# Fitting a nanobody to the loops of a copper-binding protein

The target was a copper-binding protein of the plastocyanin/azurin family, from Pseudomonadota.

Target sequence: MLNKSITIFIAFLLSLSASANEMANVSIKKFEFIPKEITVKKGTKIRWTNNEKRQYHNVWFEEQGVPEPDYFFPEEYFEMEFNEVGTFPYRCGPHPKMTGVVIVTD

Starting nanobody (VHH): QVQLQESGGGLVQPGGSLRLSCAASGSTSSIDVMGWYRQDPGKGRELVALIKRDGKAQYAGSVKGRFTISRDNAKNTVYLEMSSLKPEDTAVYYCNARPKNYTPDDEDFWGQGTQVTVSS

The site lay in the target's loops and took in Phe31, Lys53 to Tyr56, Asp70, Tyr71, Phe73 and Pro94 to Lys97. Numbering here is sequential along each chain and follows no antibody scheme. All structures and effects on binding were computed, and none was measured.

In the starting model, the nanobody's CDR2 and neighboring framework covered the target's Tyr56, Tyr71 and Phe73, while CDR3 reached the target's Phe31, Gln55, Tyr56 and Pro96. Each candidate was made by mutating the baseline, the best nanobody up to that point, and was compared with it.

## CDR2 and CDR3 at the edges of the site

The first candidate combined Q58N in CDR2 with R98K in CDR3 and was predicted to be neutral, so the baseline stayed. The nanobody's Gln58 had rested against the target's Asp70, Tyr71 and Phe73 and hydrogen-bonded to the Tyr71 backbone; the shorter asparagine kept only the aromatic contacts. Arg98 had hydrogen-bonded to the target's Gln55 and leaned on Tyr56, whereas lysine merely grazed them. The original hydrogen bonds seemed dispensable, although the paired mutations could have offset each other.

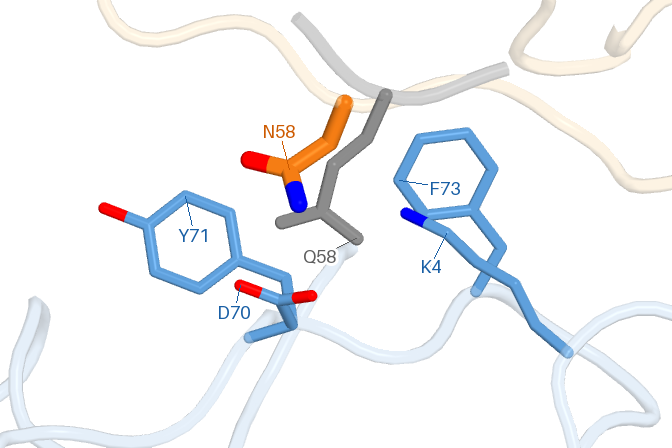
Q58N beside the target's Asp70, Tyr71 and Phe73, with the old side chain in gray, the new one in orange and target residues in blue. Throughout, dashed lines are the polar contacts of just the one model drawn; the description keeps to bonds found in a majority of the models.

Q58E was predicted to impair binding and was dropped. The complex could not be modelled reliably, leaving no new contacts to read. Glutamate has nearly the shape of glutamine, but it cannot donate a side-chain hydrogen bond, and it would have brought a negative charge close to the target's Asp70. Either could have contributed.

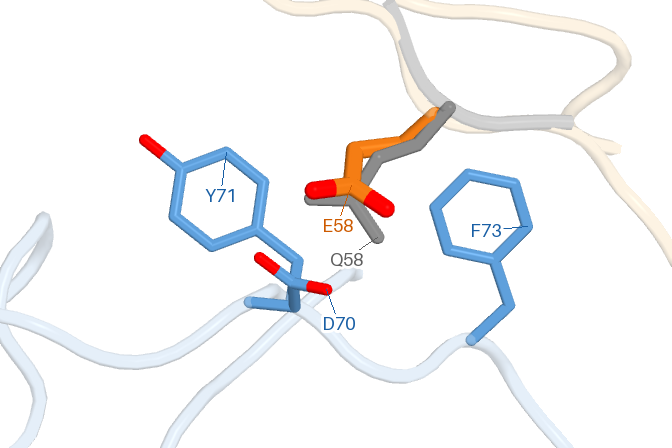
Q58E with the target's Asp70, Tyr71 and Phe73.

With N101D in CDR3, predicted affinity was essentially unchanged, and the mutation was not kept. Aspartate lay against the target's Pro96 just as asparagine had, which suggested that this contact tolerated a charge. Elsewhere, the nanobody's Tyr102 met the target's Phe31 and its Trp110 met the target's Arg54, without any net benefit.

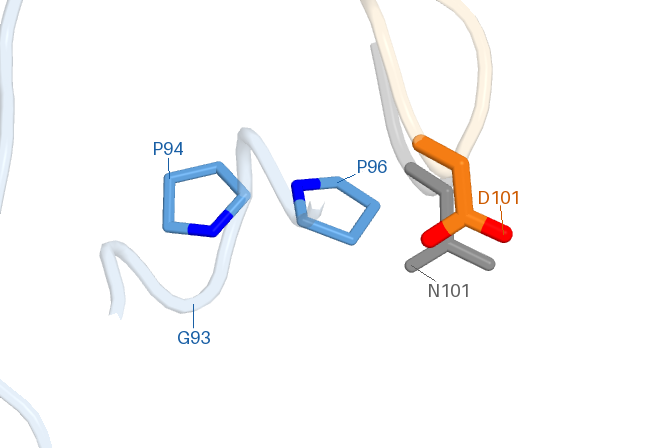
N101D near the target's Gly93, Pro94 and Pro96.

Y59F in CDR2 was also computed to be neutral and left the baseline as it was. Tyrosine and phenylalanine both only brushed the target's Phe73, so the hydroxyl that distinguishes them probably had little to do at the interface.

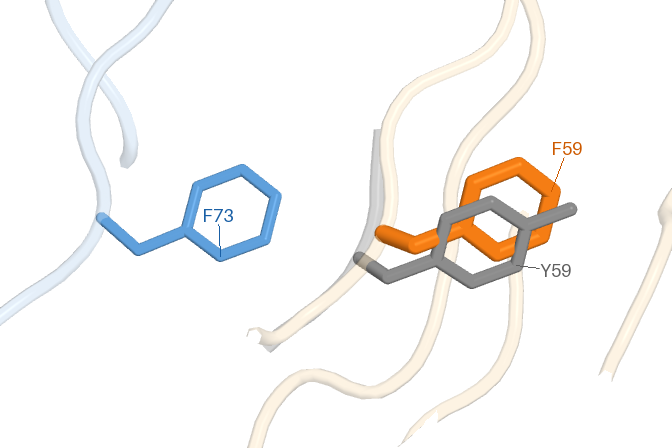
Y59F and the target's Phe73.

## The aromatic patch

The candidate carrying L50N was predicted to bind worse and was set aside. The nanobody's Leu50, in CDR2, had nestled among the target's Tyr56, Tyr71 and Phe73, and no dependable binding arrangement emerged with asparagine. The two side chains are similar in size, but an amide needs hydrogen-bond partners that an aromatic surface supplies poorly.

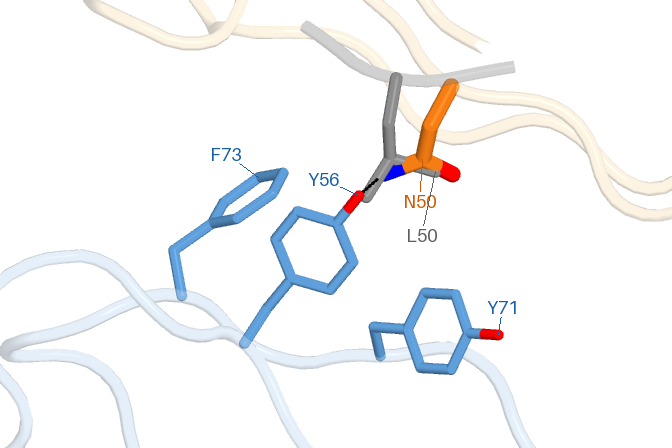
L50N among the target's Tyr56, Tyr71 and Phe73.

V33I in CDR1, together with L50W, was computed to be unfavorable, and neither was retained. The nanobody's Val33 had only skimmed the target's Tyr56 and Tyr71, next to the closer fit of Leu50. With both side chains enlarged, the model of the complex became uncertain. Crowding was a plausible cause, but it could not be assigned to either mutation alone.

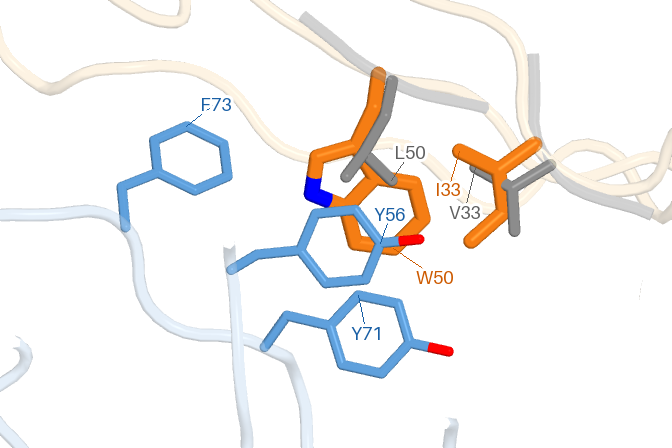
L50W and V33I with the target's Tyr56, Tyr71 and Phe73.

## CDR3 beside Arg54

D108E was predicted to improve binding, and this candidate became the baseline. The nanobody's Asp108 had made no lasting contact with the target, whereas glutamate formed a salt bridge with the target's Arg54. The charge was the same, so the gain most likely came from reach: an extra methylene group let the carboxylate meet the arginine.

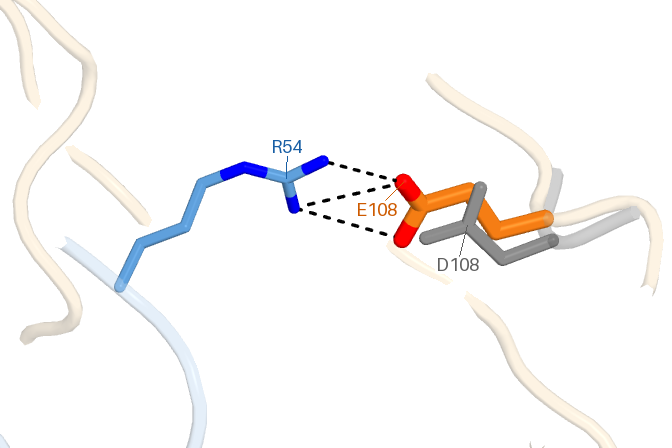
D108E and the target's Arg54.

## CDR1 and CDR2 around the tyrosines

Predicted affinity decreased with V33L, so valine stayed. Leucine pressed against the target's Tyr56, which valine had only lightly touched, and the contacts therefore did not explain the loss. Leucine may have fitted less comfortably within the nanobody itself. A closer contact was no guarantee of a better design.

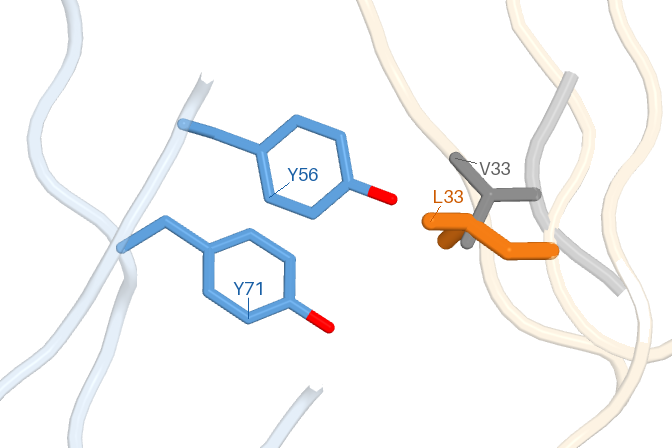
V33L next to the target's Tyr56 and Tyr71.

K52H in CDR2 was predicted to be strongly deleterious and was discarded. Both lysine and histidine lay against the target's Tyr71, so again the contacts offered no clear reason. One possibility was that a long, flexible chain with a positive tip suited the tyrosine ring better than a short, mostly uncharged imidazole.

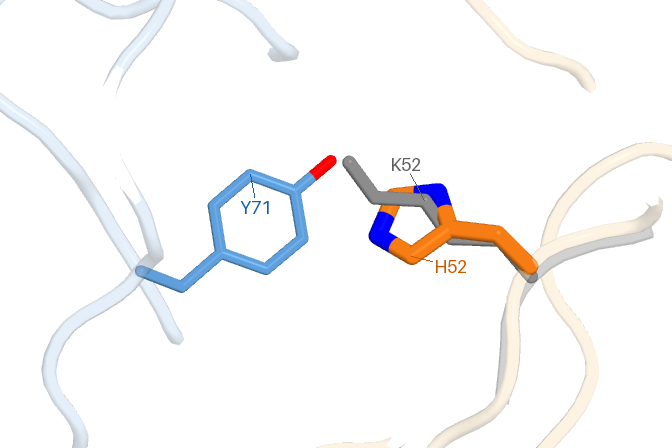
K52H against the target's Tyr71.

The Q58K candidate was predicted to bind worse, and the baseline held. Lysine kept the contact with the target's Phe73 and formed a salt bridge with its Glu76, but gave up glutamine's contacts with Asp70 and Tyr71, including the backbone hydrogen bond. An ion pair at the rim, probably exposed to water, apparently did not make up for leaving Tyr71.

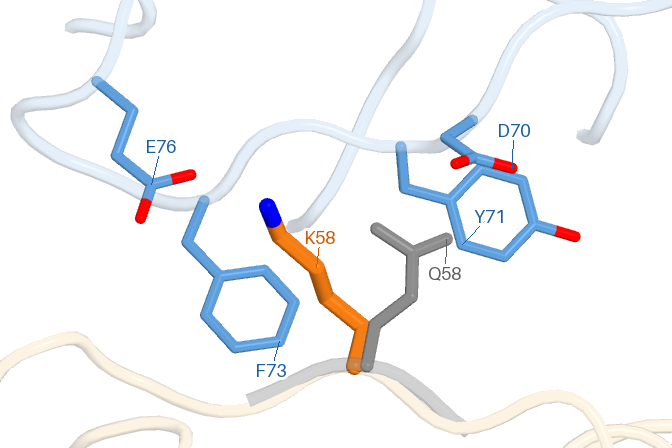
Q58K with the target's Asp70, Tyr71, Phe73 and Glu76.

## CDR3 between Arg54 and His95

R98E was computed to be highly favorable and joined D108E in the baseline. The nanobody's Arg98 had hydrogen-bonded to the target's Gln55 and rested on Tyr56, but it also held a positive charge close to the target's Arg54. Glutamate removed that like-charge pairing and hydrogen-bonded to Gln55, Tyr56 and His95. The nanobody's Val33 also settled against the target's Tyr56, and its Thr103 against the target's Lys97.

Relief of repulsion and well-placed hydrogen bonds probably both mattered. That reading fitted the earlier neutral candidate containing R98K, which had left the positive charge in place.

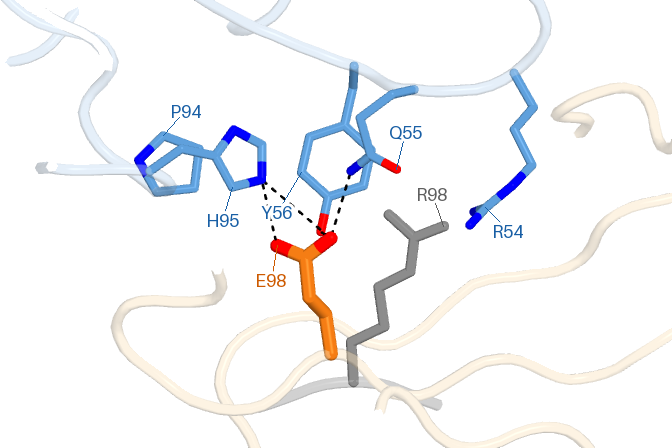
R98E among the target's Arg54, Gln55, Tyr56, Pro94 and His95.

## Around Tyr71, Phe73 and Phe31

Q58Y was predicted to leave binding about the same and was not adopted. Tyrosine covered the target's Asp70, Tyr71 and Phe73 as glutamine had, though without the backbone hydrogen bond. The nanobody's Leu50 lost touch with the target's Tyr71, while its Glu98 traded the hydrogen bond to the target's Gln55 for a closer fit against Tyr56. Across the variants at position 58, staying uncharged and in contact with the aromatic rings seemed to count for more than the hydrogen bond.

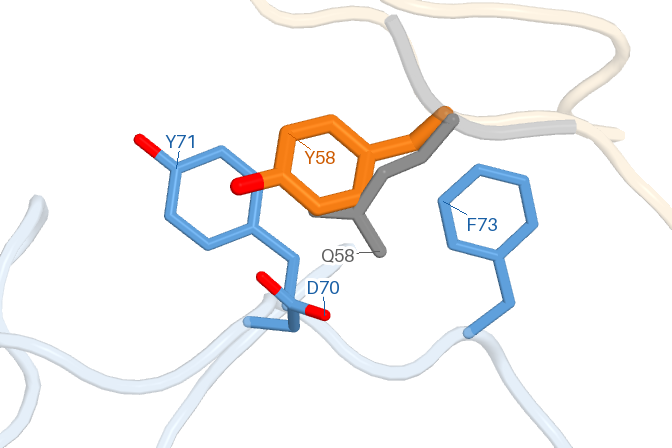
Q58Y alongside the target's Asp70, Tyr71 and Phe73.

Pairing K52Y with P104Y was predicted to impair binding severely, and both were dropped. The nanobody's Lys52 had lain against the target's Tyr71, and its Pro104, in CDR3, against the target's Phe31. The double mutant could not be placed on the target with any certainty. Replacing proline might have loosened CDR3, and Lys52 had already been sensitive to replacement, but the two effects could not be separated.

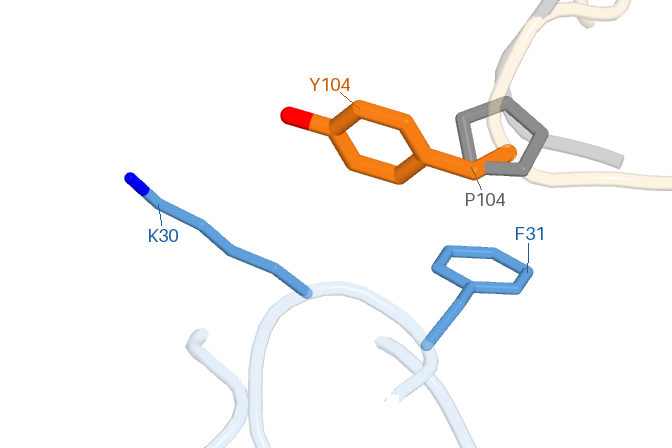
P104Y near the target's Lys30 and Phe31.

L50K brought a large decrease in predicted affinity, so leucine remained. Its contacts with the target's Tyr56, Tyr71 and Phe73 gave way to an unreliable model. Lysine would have put a charge into a hydrophobic patch, where shedding its surrounding water would be costly.

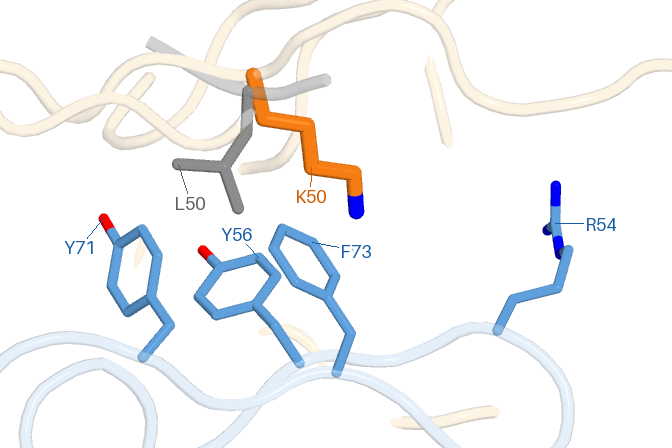
L50K with the target's Arg54, Tyr56, Tyr71 and Phe73.

## The surroundings of Tyr56

The candidate with M34V in CDR1 and N96W in CDR3 was predicted to bind better, and both mutations entered the baseline. Position 34 had no persistent target contact before or after. Asn96 had none either, but tryptophan reached the target's Tyr56. The nanobody's framework Tyr37 gained a hydrogen bond to the backbone of the target's Arg54, and its Glu98 drew against the target's Tyr56 while losing the hydrogen bond to Gln55.

A broad indole ring is a natural partner for a tyrosine. Neither mutation was tried alone, however, and M34V could have acted through the nanobody's own structure, so the credit belonged to the pair.

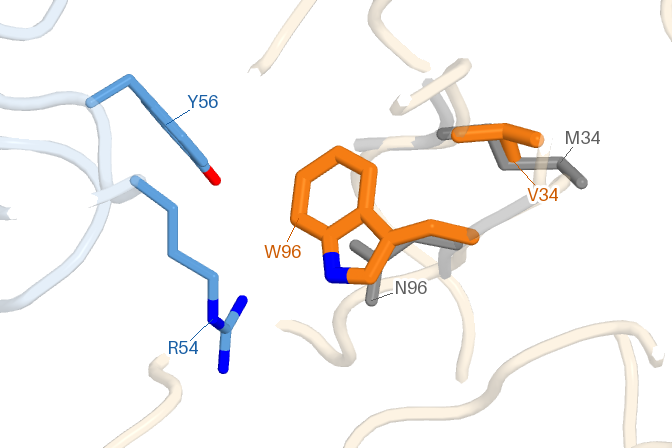
N96W and M34V with the target's Arg54 and Tyr56.

With E98L, the nanobody was predicted to bind far worse, and glutamate was kept. Leucine still touched the target's Tyr56 but could not make glutamate's hydrogen bonds to Tyr56 and His95, and the nanobody's Val33 lost its contact with that tyrosine. Since leucine carries no positive charge, the result suggested that glutamate had done more than remove a repulsion.

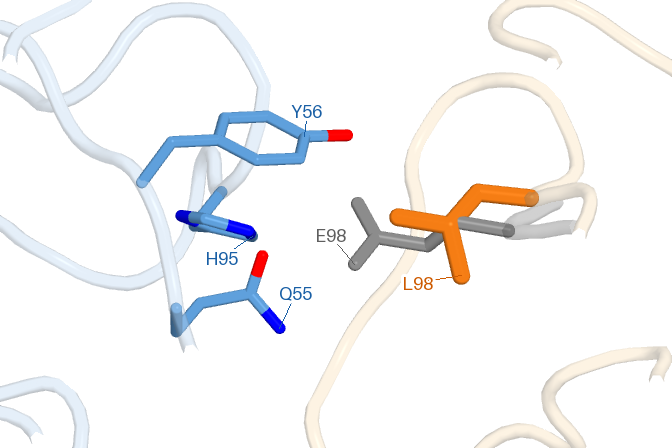
E98L beside the target's Gln55, Tyr56 and His95.

## Polar and aromatic contacts across the site

K56R in CDR2 was computed to be neutral and was not carried forward. The nanobody's Lys56 had formed a salt bridge with the target's Asp70, which arginine scarcely reached. Losing the bridge at no evident cost implied that it contributed little, as is common for ion pairs at the edge of an interface.

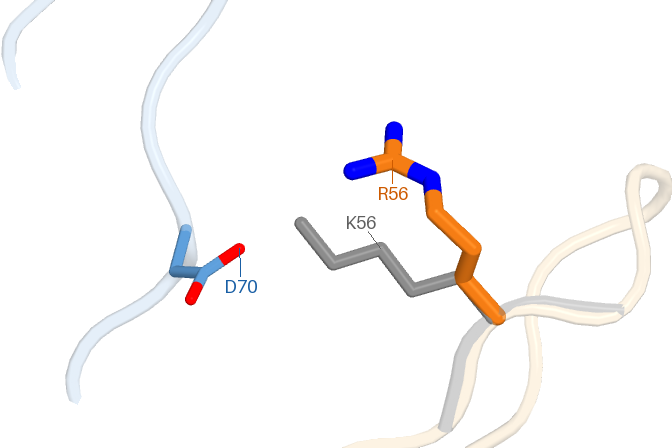
K56R and the target's Asp70.

E98V was predicted to be highly deleterious and was rejected. The short valine made only glancing contact with the target's Tyr56 and lost the hydrogen bonds to Tyr56 and His95. The nanobody's Tyr102 gained a hydrogen bond to the target's Gln55 but left Phe31, while Val33 and Trp110 parted from the target's Tyr56 and Arg54, respectively. Glutamate may thus have helped hold its neighbors in position too.

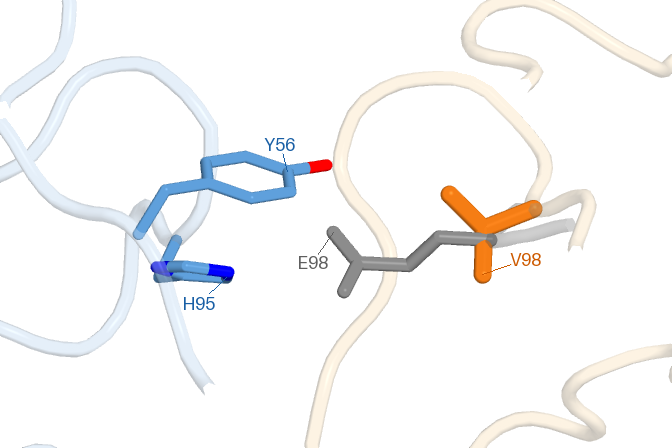
E98V near the target's Tyr56 and His95.

For L50S, predicted affinity fell sharply, and the baseline was unchanged. No trustworthy complex was obtained. Small and polar, serine would probably have left a gap where leucine had met the target's Tyr56, Tyr71 and Phe73. Taken together, the variants at position 50 pointed to a need for a nonpolar side chain of about leucine's size.

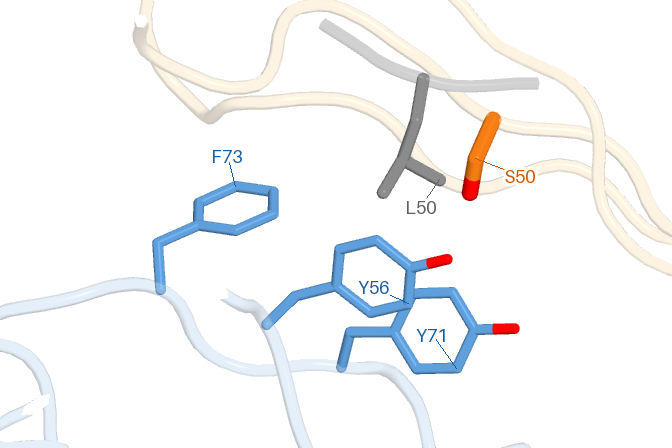
L50S facing the target's Tyr56, Tyr71 and Phe73.

## What this target wants from a binder

The best design carried M34V, N96W, R98E and D108E. It was predicted to bind far better than the starting nanobody, and its interface was modelled with confidence.

Final nanobody: QVQLQESGGGLVQPGGSLRLSCAASGSTSSIDVVGWYRQDPGKGRELVALIKRDGKAQYAGSVKGRFTISRDNAKNTVYLEMSSLKPEDTAVYYCWAEPKNYTPDDEEFWGQGTQVTVSS

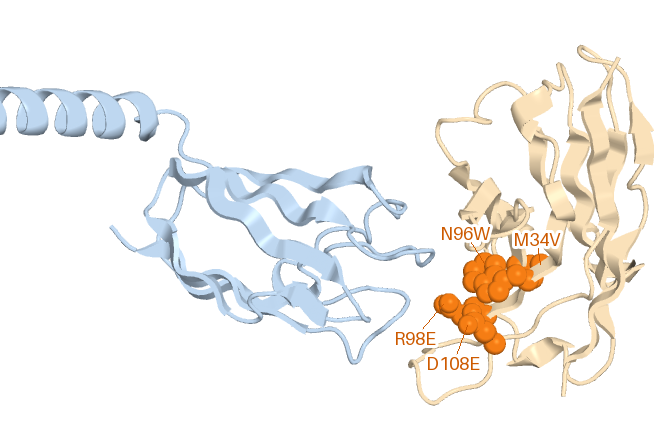
The whole final complex, with the target in pale blue, the nanobody in pale orange and the side chains that differ from the start as orange spheres.

The predictions favored a close, nonpolar fit over the target's Tyr56, Tyr71 and Phe73. The nanobody's Leu50 sat at its center, supported by Leu47, Ala60, Val33 and Trp96, the last introduced together with Val34. Lysine was preferred at position 52, against the target's Tyr71. Position 58 accepted uncharged side chains that stayed on the aromatic rings.

Around the target's Arg54 and His95, the predictions favored acidic side chains with enough reach: Glu98 to hydrogen-bond with Tyr56 and His95, and Glu108 to pair with Arg54. The nanobody's Tyr37 and Trp110 also flanked that arginine, while CDR3 residues 101 to 104 covered the target's Phe31 and His95 to Lys97. Conservative changes at nanobody positions 56, 59 and 101 made little predicted difference.

The predictions argued against polar or charged residues at position 50, histidine at 52, either charge at 58, and leucine at 33. They also disfavored the bulkier pairs V33I with L50W and K52Y with P104Y. At position 98, arginine, leucine and valine all fell far short of glutamate in predicted binding.